Client: My target is an ABM domain-containing protein from Verrucomicrobiales: MVFVNLQLRIKKGLESEFIEELNVLLKETRAYEGCHAVYFIQNQDDPSNLEFCSKWDSRQHYENYLQWRIDSGILEDVSNRYGDGDPVWRYFDLVSEF

My starting binder is a nanobody: QVQLQESGGGLVQAGGSLRLSCAASGYTFVIFYMGWYRQAPGKEREFVAAIKLLGSTKYADSVKGRFTISRDNAKNTVYLQMNSLKPEDTAVYYCAASNDYEARSLYWGQGTQVTVSS

Computed backbone of the complex, before any changes:
Amino acid sequence: MVFVNLQLRIKKGLESEFIEELNVLLKETRAYEGCHAVYFIQNQDDPSNLEFCSKWDSRQHYENYLQWRIDSGILEDVSNRYGDGDPVWRYFDLVSEF
Amino acid sequence: QVQLQESGGGLVQAGGSLRLSCAASGYTFVIFYMGWYRQAPGKEREFVAAIKLLGSTKYADSVKGRFTISRDNAKNTVYLQMNSLKPEDTAVYYCAASNDYEARSLYWGQGTQVTVSS
Repeated sequence: MVFVNLQLRIKKGLESEFIEELNVLLKETRAYEGCHAVYFIQNQDDPSNLEFCSKWDSRQHYENYLQWRIDSGILEDVSNRYGDGDPVWRYFDLVSEF
Repeated sequence: QVQLQESGGGLVQAGGSLRLSCAASGYTFVIFYMGWYRQAPGKEREFVAAIKLLGSTKYADSVKGRFTISRDNAKNTVYLQMNSLKPEDTAVYYCAASNDYEARSLYWGQGTQVTVSS
């Protein structure tokens, strides 16, 4: 079980359009093999910072999904239209749950 | 295990051009970072250029404006276009890659010789 955080910066003024487009795409993400949850979150103090937190069976399951998005060209297309800087991927093990 | 295979090295006269390629294979994870390093005889290996998954690039000052890095993400292949070559560019060029976004751990190729004659 892996938690994946993807940190984004979005072009100022395009945040709402980005959210609308990604809400459609994220239905496919949630349905992808090995996906258990997807949270699409926006920083309250910096609205151009948006992030995904997602839970997957394994890092391999998430990266099979990511490769599928890469191969389709949608990852680059969305990044070119909305992105403002490099995304940051971080992978976490579940250490404890309370 | 990631394996990196460089190609495109050779002998070229000063002012000439070469294009290096490096293909990654044997990977099971996304390769977030690909780059080029070089080592001249008797010197330490030095950074040349790098490119991240979504196209962000970084160059050593000594090659800016002359070298261009690019990648094909579907093939996990990185290219280095080297223009206006100088004798001081003579080195073994090594491909590097990481499945860590911050490139804290690198996989290395075997290297390809680039020789620039005056």

Where does it sit?

Consultant: Across target helices carrying R59 through S79 and a loop and strand spanning D86 to Y91. CDR1 lies around the target's E63 and L66, CDR2 reaches from I70 to D86, and CDR3 meets R59 and the strand. Numbering is sequential along each chain, with no antibody scheme. All structures here are modelled, and the binding effects are computed from them rather than measured.

Client: Should I expect the binder replacement L54→Y to boost binding?

Consultant: Yes, a boost is predicted. In CDR2, leucine touches the target's L75, E76, S79 and P87. Tyrosine keeps L75 and E76 and trades the others for I70, which the binder's L53 releases. The binder's S56 also gains a backbone hydrogen bond to target D86. A broad ring may cover this helical surface better than leucine can. This variant becomes the parent sequence, the base for further replacements.

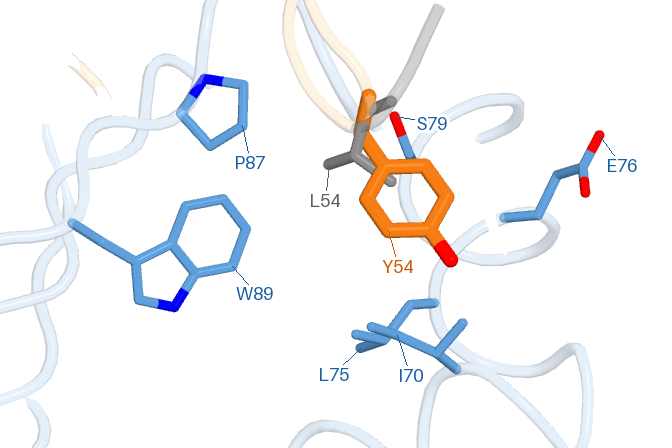
L54→Y, with the old side chain gray, the new one orange, and target residues including I70, L75 and E76 blue. Here and below, any dashes link polar atoms that lie close in one sampled model; a bond that most other predictions lack is treated as absent in the text.

Client: Does F32→I give better affinity than the parent sequence has?

Consultant: No, far poorer predicted affinity. This CDR1 phenylalanine rests against the target's L66, W89 and Y91, and with isoleucine the binder has no reliable placement. Presumably a shorter, branched side chain cannot substitute for a flat ring among those aromatics.

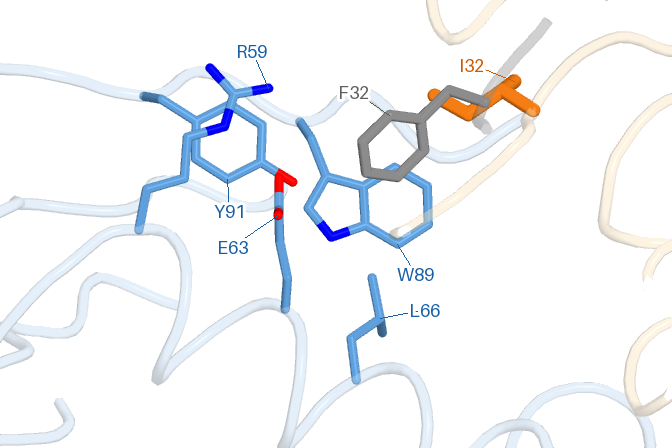
F32→I beside target L66, W89 and Y91.

Client: Does G55→Y hurt binding?

Consultant: Yes, it is predicted to hurt badly. The CDR2 glycine only grazes the target's D86 and P87. Tyrosine lies against both, plus S79, G83 and G85, and hydrogen bonds to the S79 backbone. Those added contacts don't explain the loss; perhaps the loop needs a backbone shape that glycine adopts more easily.

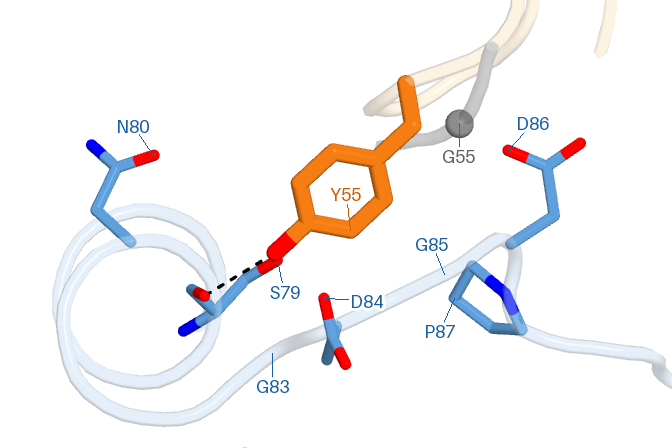
G55→Y with target S79, G83, D86 and P87.

Client: Should I expect a boost from V30→I with F32→Y?

Consultant: Yes, expect one. In CDR1, isoleucine keeps valine's contacts with target E63 and L66 but exchanges I70 for Q67. Tyrosine preserves the ring's packing against L66, W89 and Y91 and adds hydrogen bonds to E63 and Y91, while the binder's F29 loses its packing. A hydroxyl with polar partners is a plausible benefit, though this trial cannot divide the credit. Both replacements enter the parent sequence.

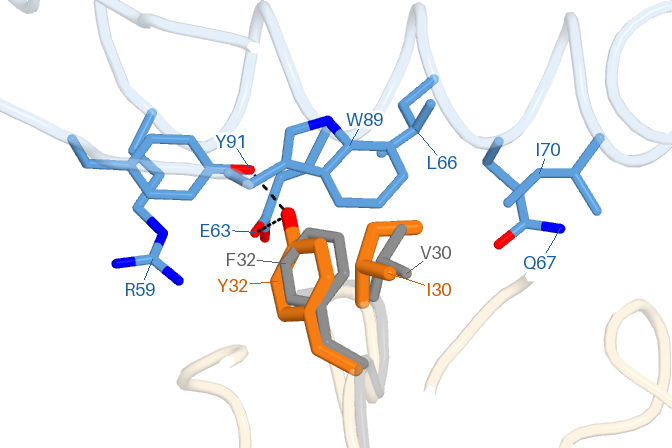
V30→I and F32→Y among target E63, L66, Q67, W89 and Y91.

Client: Do L53→Y, G55→N and Y101→I together give better affinity?

Consultant: No, expect much poorer affinity. In the parent sequence, L53 leans on target W89, G55 skims the target loop, and CDR3's Y101 lies along target D86 through W89, hydrogen bonding to the P87 backbone. The variant cannot be placed with confidence, so its contacts are unknown and no single replacement takes the blame.

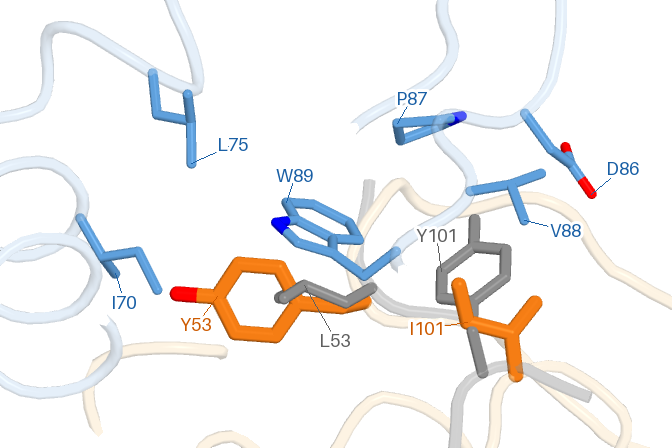
Y101→I and L53→Y laid onto the parent sequence's pose, near target I70, P87 and W89.

Client: Does combining Y33→E, Y54→L and N99→Q hurt binding?

Consultant: Yes, it hurts predicted binding. Binder position 33 has no lasting contact either way, and 99 keeps its backbone hydrogen bond to target R59. Leucine at 54 holds target L75 but swaps I70 and E76 for P87. Among other shifts, the binder's T28 loses its backbone bond to target Q60. Removing the ring at 54 is a reasonable suspect, but it isn't isolated here.

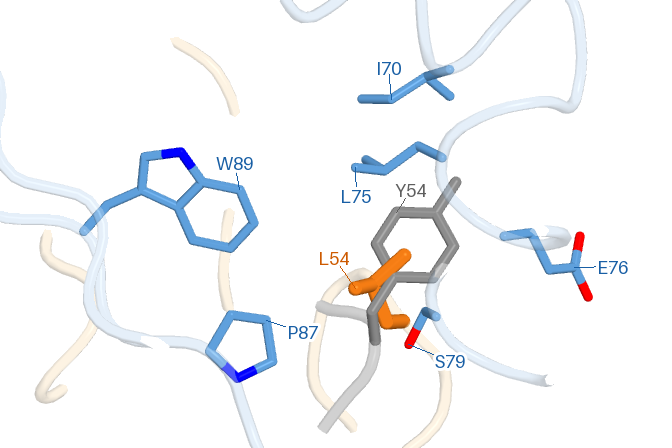
Y54→L beside target I70, L75, E76 and P87.

Client: Should I expect F29→Y, L53→T and Y54→T to boost binding?

Consultant: No, expect a steep decline. The binder's F29 hardly reaches target E63, but its L53 and Y54 together cover target W89, I70, L75 and E76. No dependable pose emerges for the variant. Small, polar threonines may leave that largely hydrophobic surface uncovered, although position 29 could contribute too.

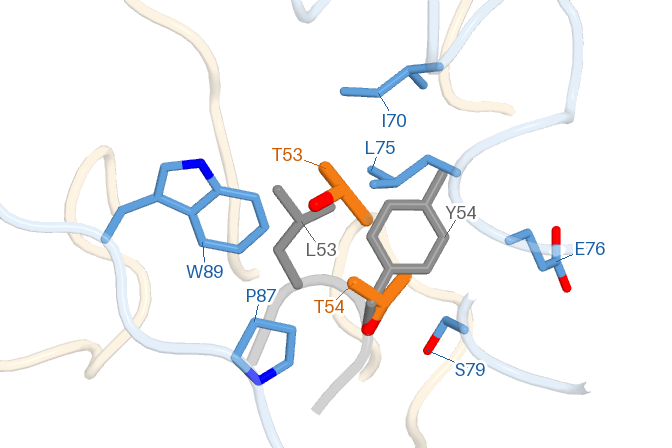
L53→T and Y54→T with target I70, L75, E76 and W89.

Client: Do F29→N, N99→V and S105→D give better affinity than the parent sequence has?

Consultant: Yes, better predicted affinity. Position 29 in CDR1 still only brushes target E63. In CDR3, valine keeps the bond to target R59, which runs through the backbone, and 105 still makes no steady contact. The binder's T28 gains a hydrogen bond to target Q60, but the contacts otherwise explain little. All three replacements are carried forward.

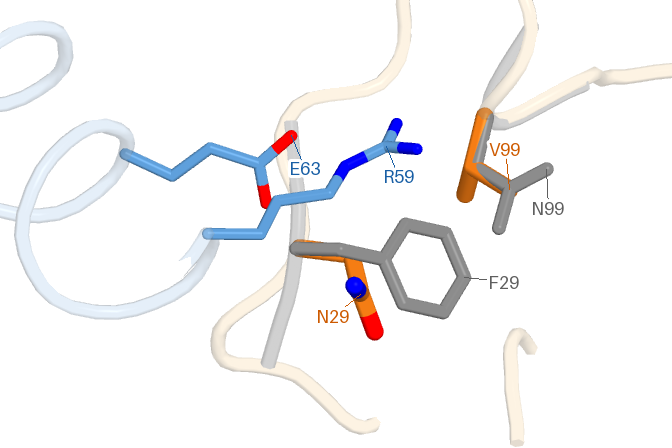
F29→N and N99→V near target R59 and E63.

Client: Does the combination L53→F, Y54→N and Y101→P hurt binding?

Consultant: Yes, a severe loss is predicted. The binder's L53 and Y54 normally cover target I70, L75, E76 and W89, while its Y101 follows the strand. The variant's position is too uncertain to assign contacts. Losing both tyrosine rings may be costly, and proline could also distort CDR3.

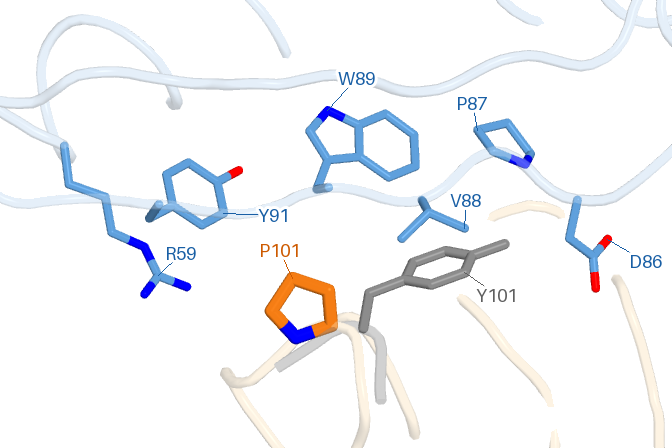
Y101→P beside target D86, P87, V88 and W89.

Client: Should I expect Y101→F with R104→P to boost binding?

Consultant: No, expect no real change. Phenylalanine keeps target V88 and W89 but gives up D86 and P87, including the hydrogen bond. Binder position 104 has no stable contact before or after. Nearby, the binder's D100 gains a salt bridge to target R59 and its E102 meets target R90, without net benefit. The parent sequence stays.

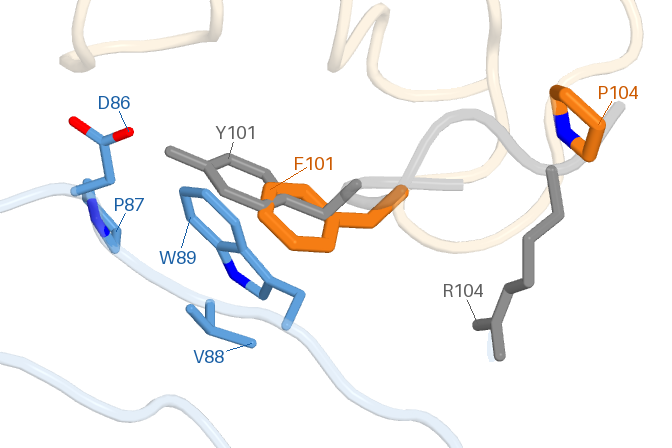
Y101→F and R104→P with target D86 through W89.

Client: Does D100→N with Y101→F give better affinity?

Consultant: No, about equal predicted affinity. Neither residue at binder position 100 steadily engages the target, and phenylalanine again holds just target V88 and W89. The previous trial's salt bridge doesn't appear, suggesting it isn't needed to offset the missing hydroxyl. Neither replacement is kept.

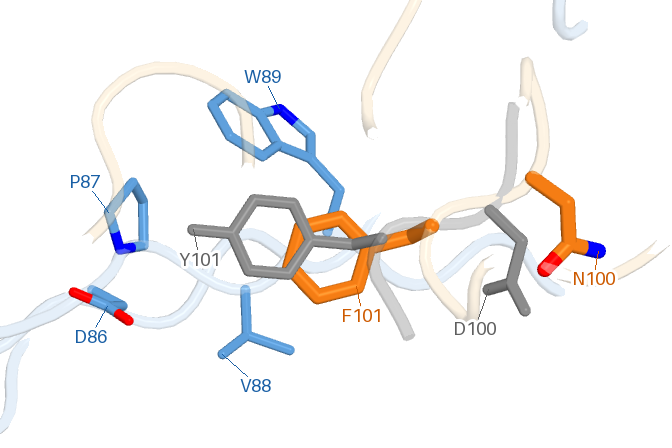
D100→N and Y101→F with target D86 through W89.

Client: Do N29→Y, I30→R and S56→K hurt binding?

Consultant: Yes, modelled binding suffers greatly. Tyrosine at 29 gains packing against target R59 and E63. Arginine at 30 hydrogen bonds to target E63 and Q67 and touches I70, but loses isoleucine's packing, including L66. Lysine at 56 keeps only the backbone bond to target D86, and the binder's T28 loses its bonds to target Q60. Lost packing and hydrogen bonds may outweigh the gains, even with positive charges placed near acidic residues.

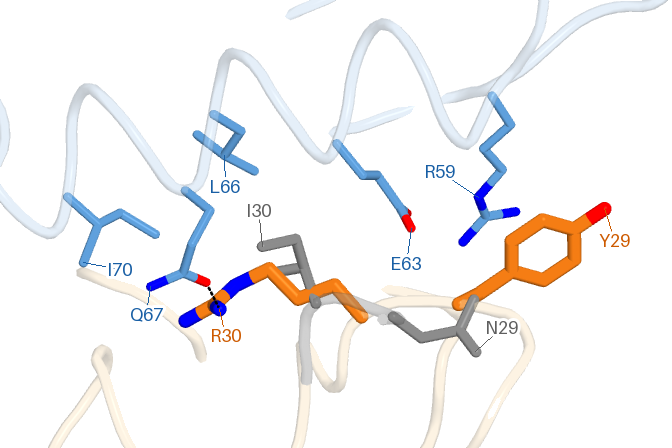
N29→Y and I30→R near target R59, E63, L66, Q67 and I70.

Client: Should I expect Y101→F alone to boost binding?

Consultant: No, expect about the same binding. The ring stays on target V88 and W89 and lets go of D86 and P87. Binder T28 also loses its side-chain bond to target Q60, and binder Y32 its contact with target L66. These interactions therefore look dispensable here. The parent sequence retains tyrosine.

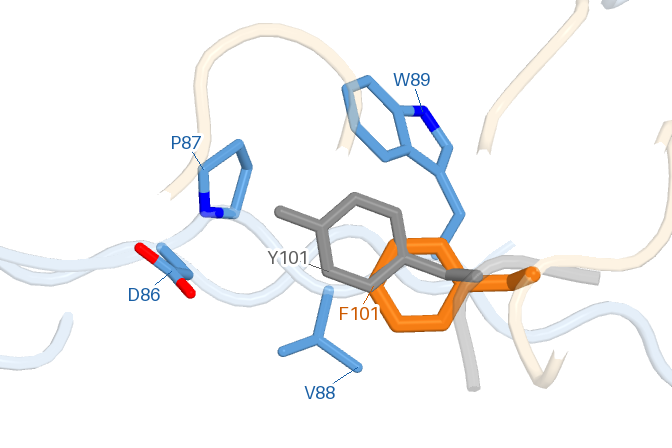
Y101→F beside target D86, P87, V88 and W89.

Client: Does Y101→K give better affinity?

Consultant: No, poorer computed affinity. Lysine leaves target D86, P87 and V88, lying against W89 and Y91 and bonding to the W89 backbone. Hydrogen bonds appear elsewhere, but the binder's V99 loses its bond to target R59. Since phenylalanine is tolerated, the strand probably prefers a flat ring to a flexible, charged chain.

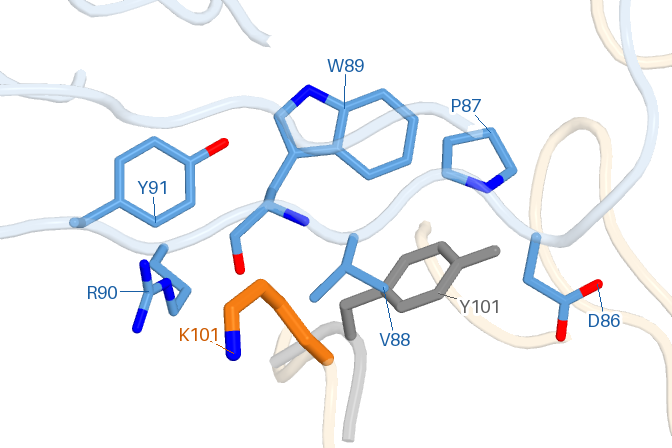
Y101→K with target P87, V88, W89 and Y91.

Client: Does T28→S with E102→R hurt binding?

Consultant: Yes, it is expected to hurt. Serine in CDR1 keeps the backbone bond to target Q60 but not threonine's side-chain bond, and arginine in CDR3 loses glutamate's faint contact with target V88. That Q60 bond also disappears harmlessly with Y101→F, so the contacts give no clear explanation. The charge reversal might matter.

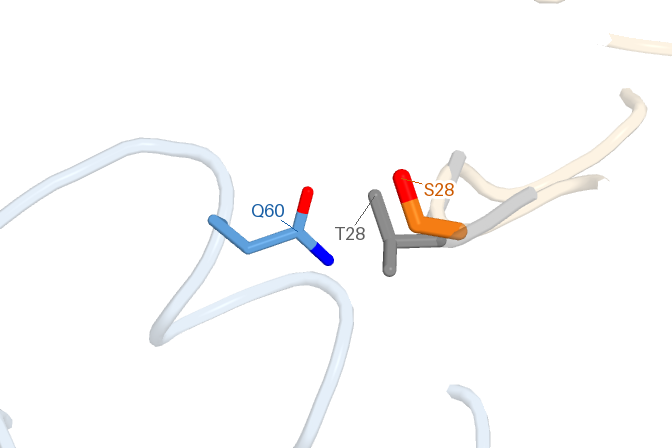
T28→S beside target Q60.

Client: Should I expect Y54→L alone to boost binding?

Consultant: No, expect a large decline. Leucine keeps target L75 but moves from I70 and E76 toward P87 and W89. The binder's S56 loses its hydrogen bonds to target D86, although its Y101 gains one there. As in the first trial, tyrosine seems both to cover the helical surface and to help position CDR2.

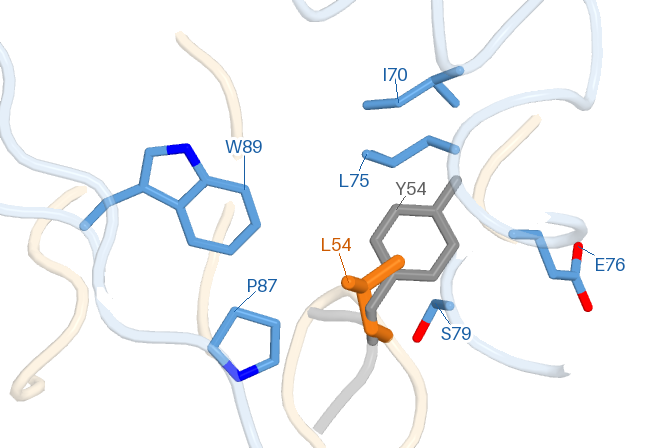
Y54→L among target I70, L75, E76, P87 and W89.

Client: Which design comes out best overall?

Consultant: The one carrying F29→N, V30→I, F32→Y, L54→Y, N99→V and S105→D. Its interface is confidently modelled, and it is predicted to bind far better than the start. Its sequence is: QVQLQESGGGLVQAGGSLRLSCAASGYTNIIYYMGWYRQAPGKEREFVAAIKLYGSTKYADSVKGRFTISRDNAKNTVYLQMNSLKPEDTAVYYCAASVDYEARDLYWGQGTQVTVSS

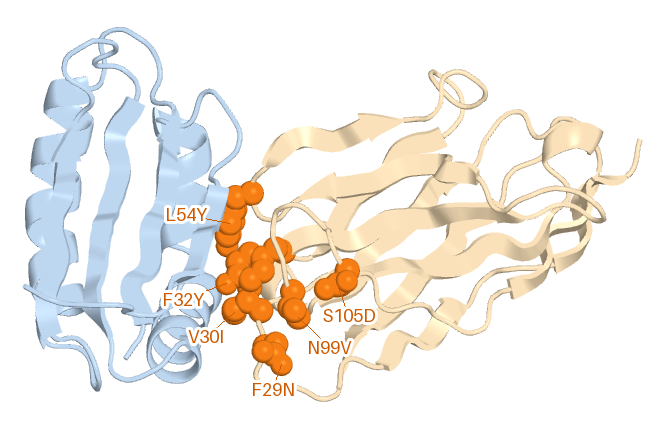
The final complex, with the target pale blue, the binder pale orange, and side chains differing from the start as orange spheres.

Client: So what does this target want from a binder?

Consultant: The predictions favor an aromatic ring from each loop: Y32 against target L66, W89 and Y91, with its hydroxyl reaching E63; Y54 over target I70, L75 and E76; and tyrosine or phenylalanine at 101 along target V88 and W89. Around them, the favored binder packs with hydrophobic I30 and L53, while T28, S56 and the backbone at 99 hydrogen bond to target Q60, D86 and R59, respectively.

They disfavor isoleucine at 32, leucine at 54, lysine at 101 and tyrosine in place of G55. Combinations that disturb several packing positions at once also fare poorly, and extra contacts alone do not promise better predicted binding.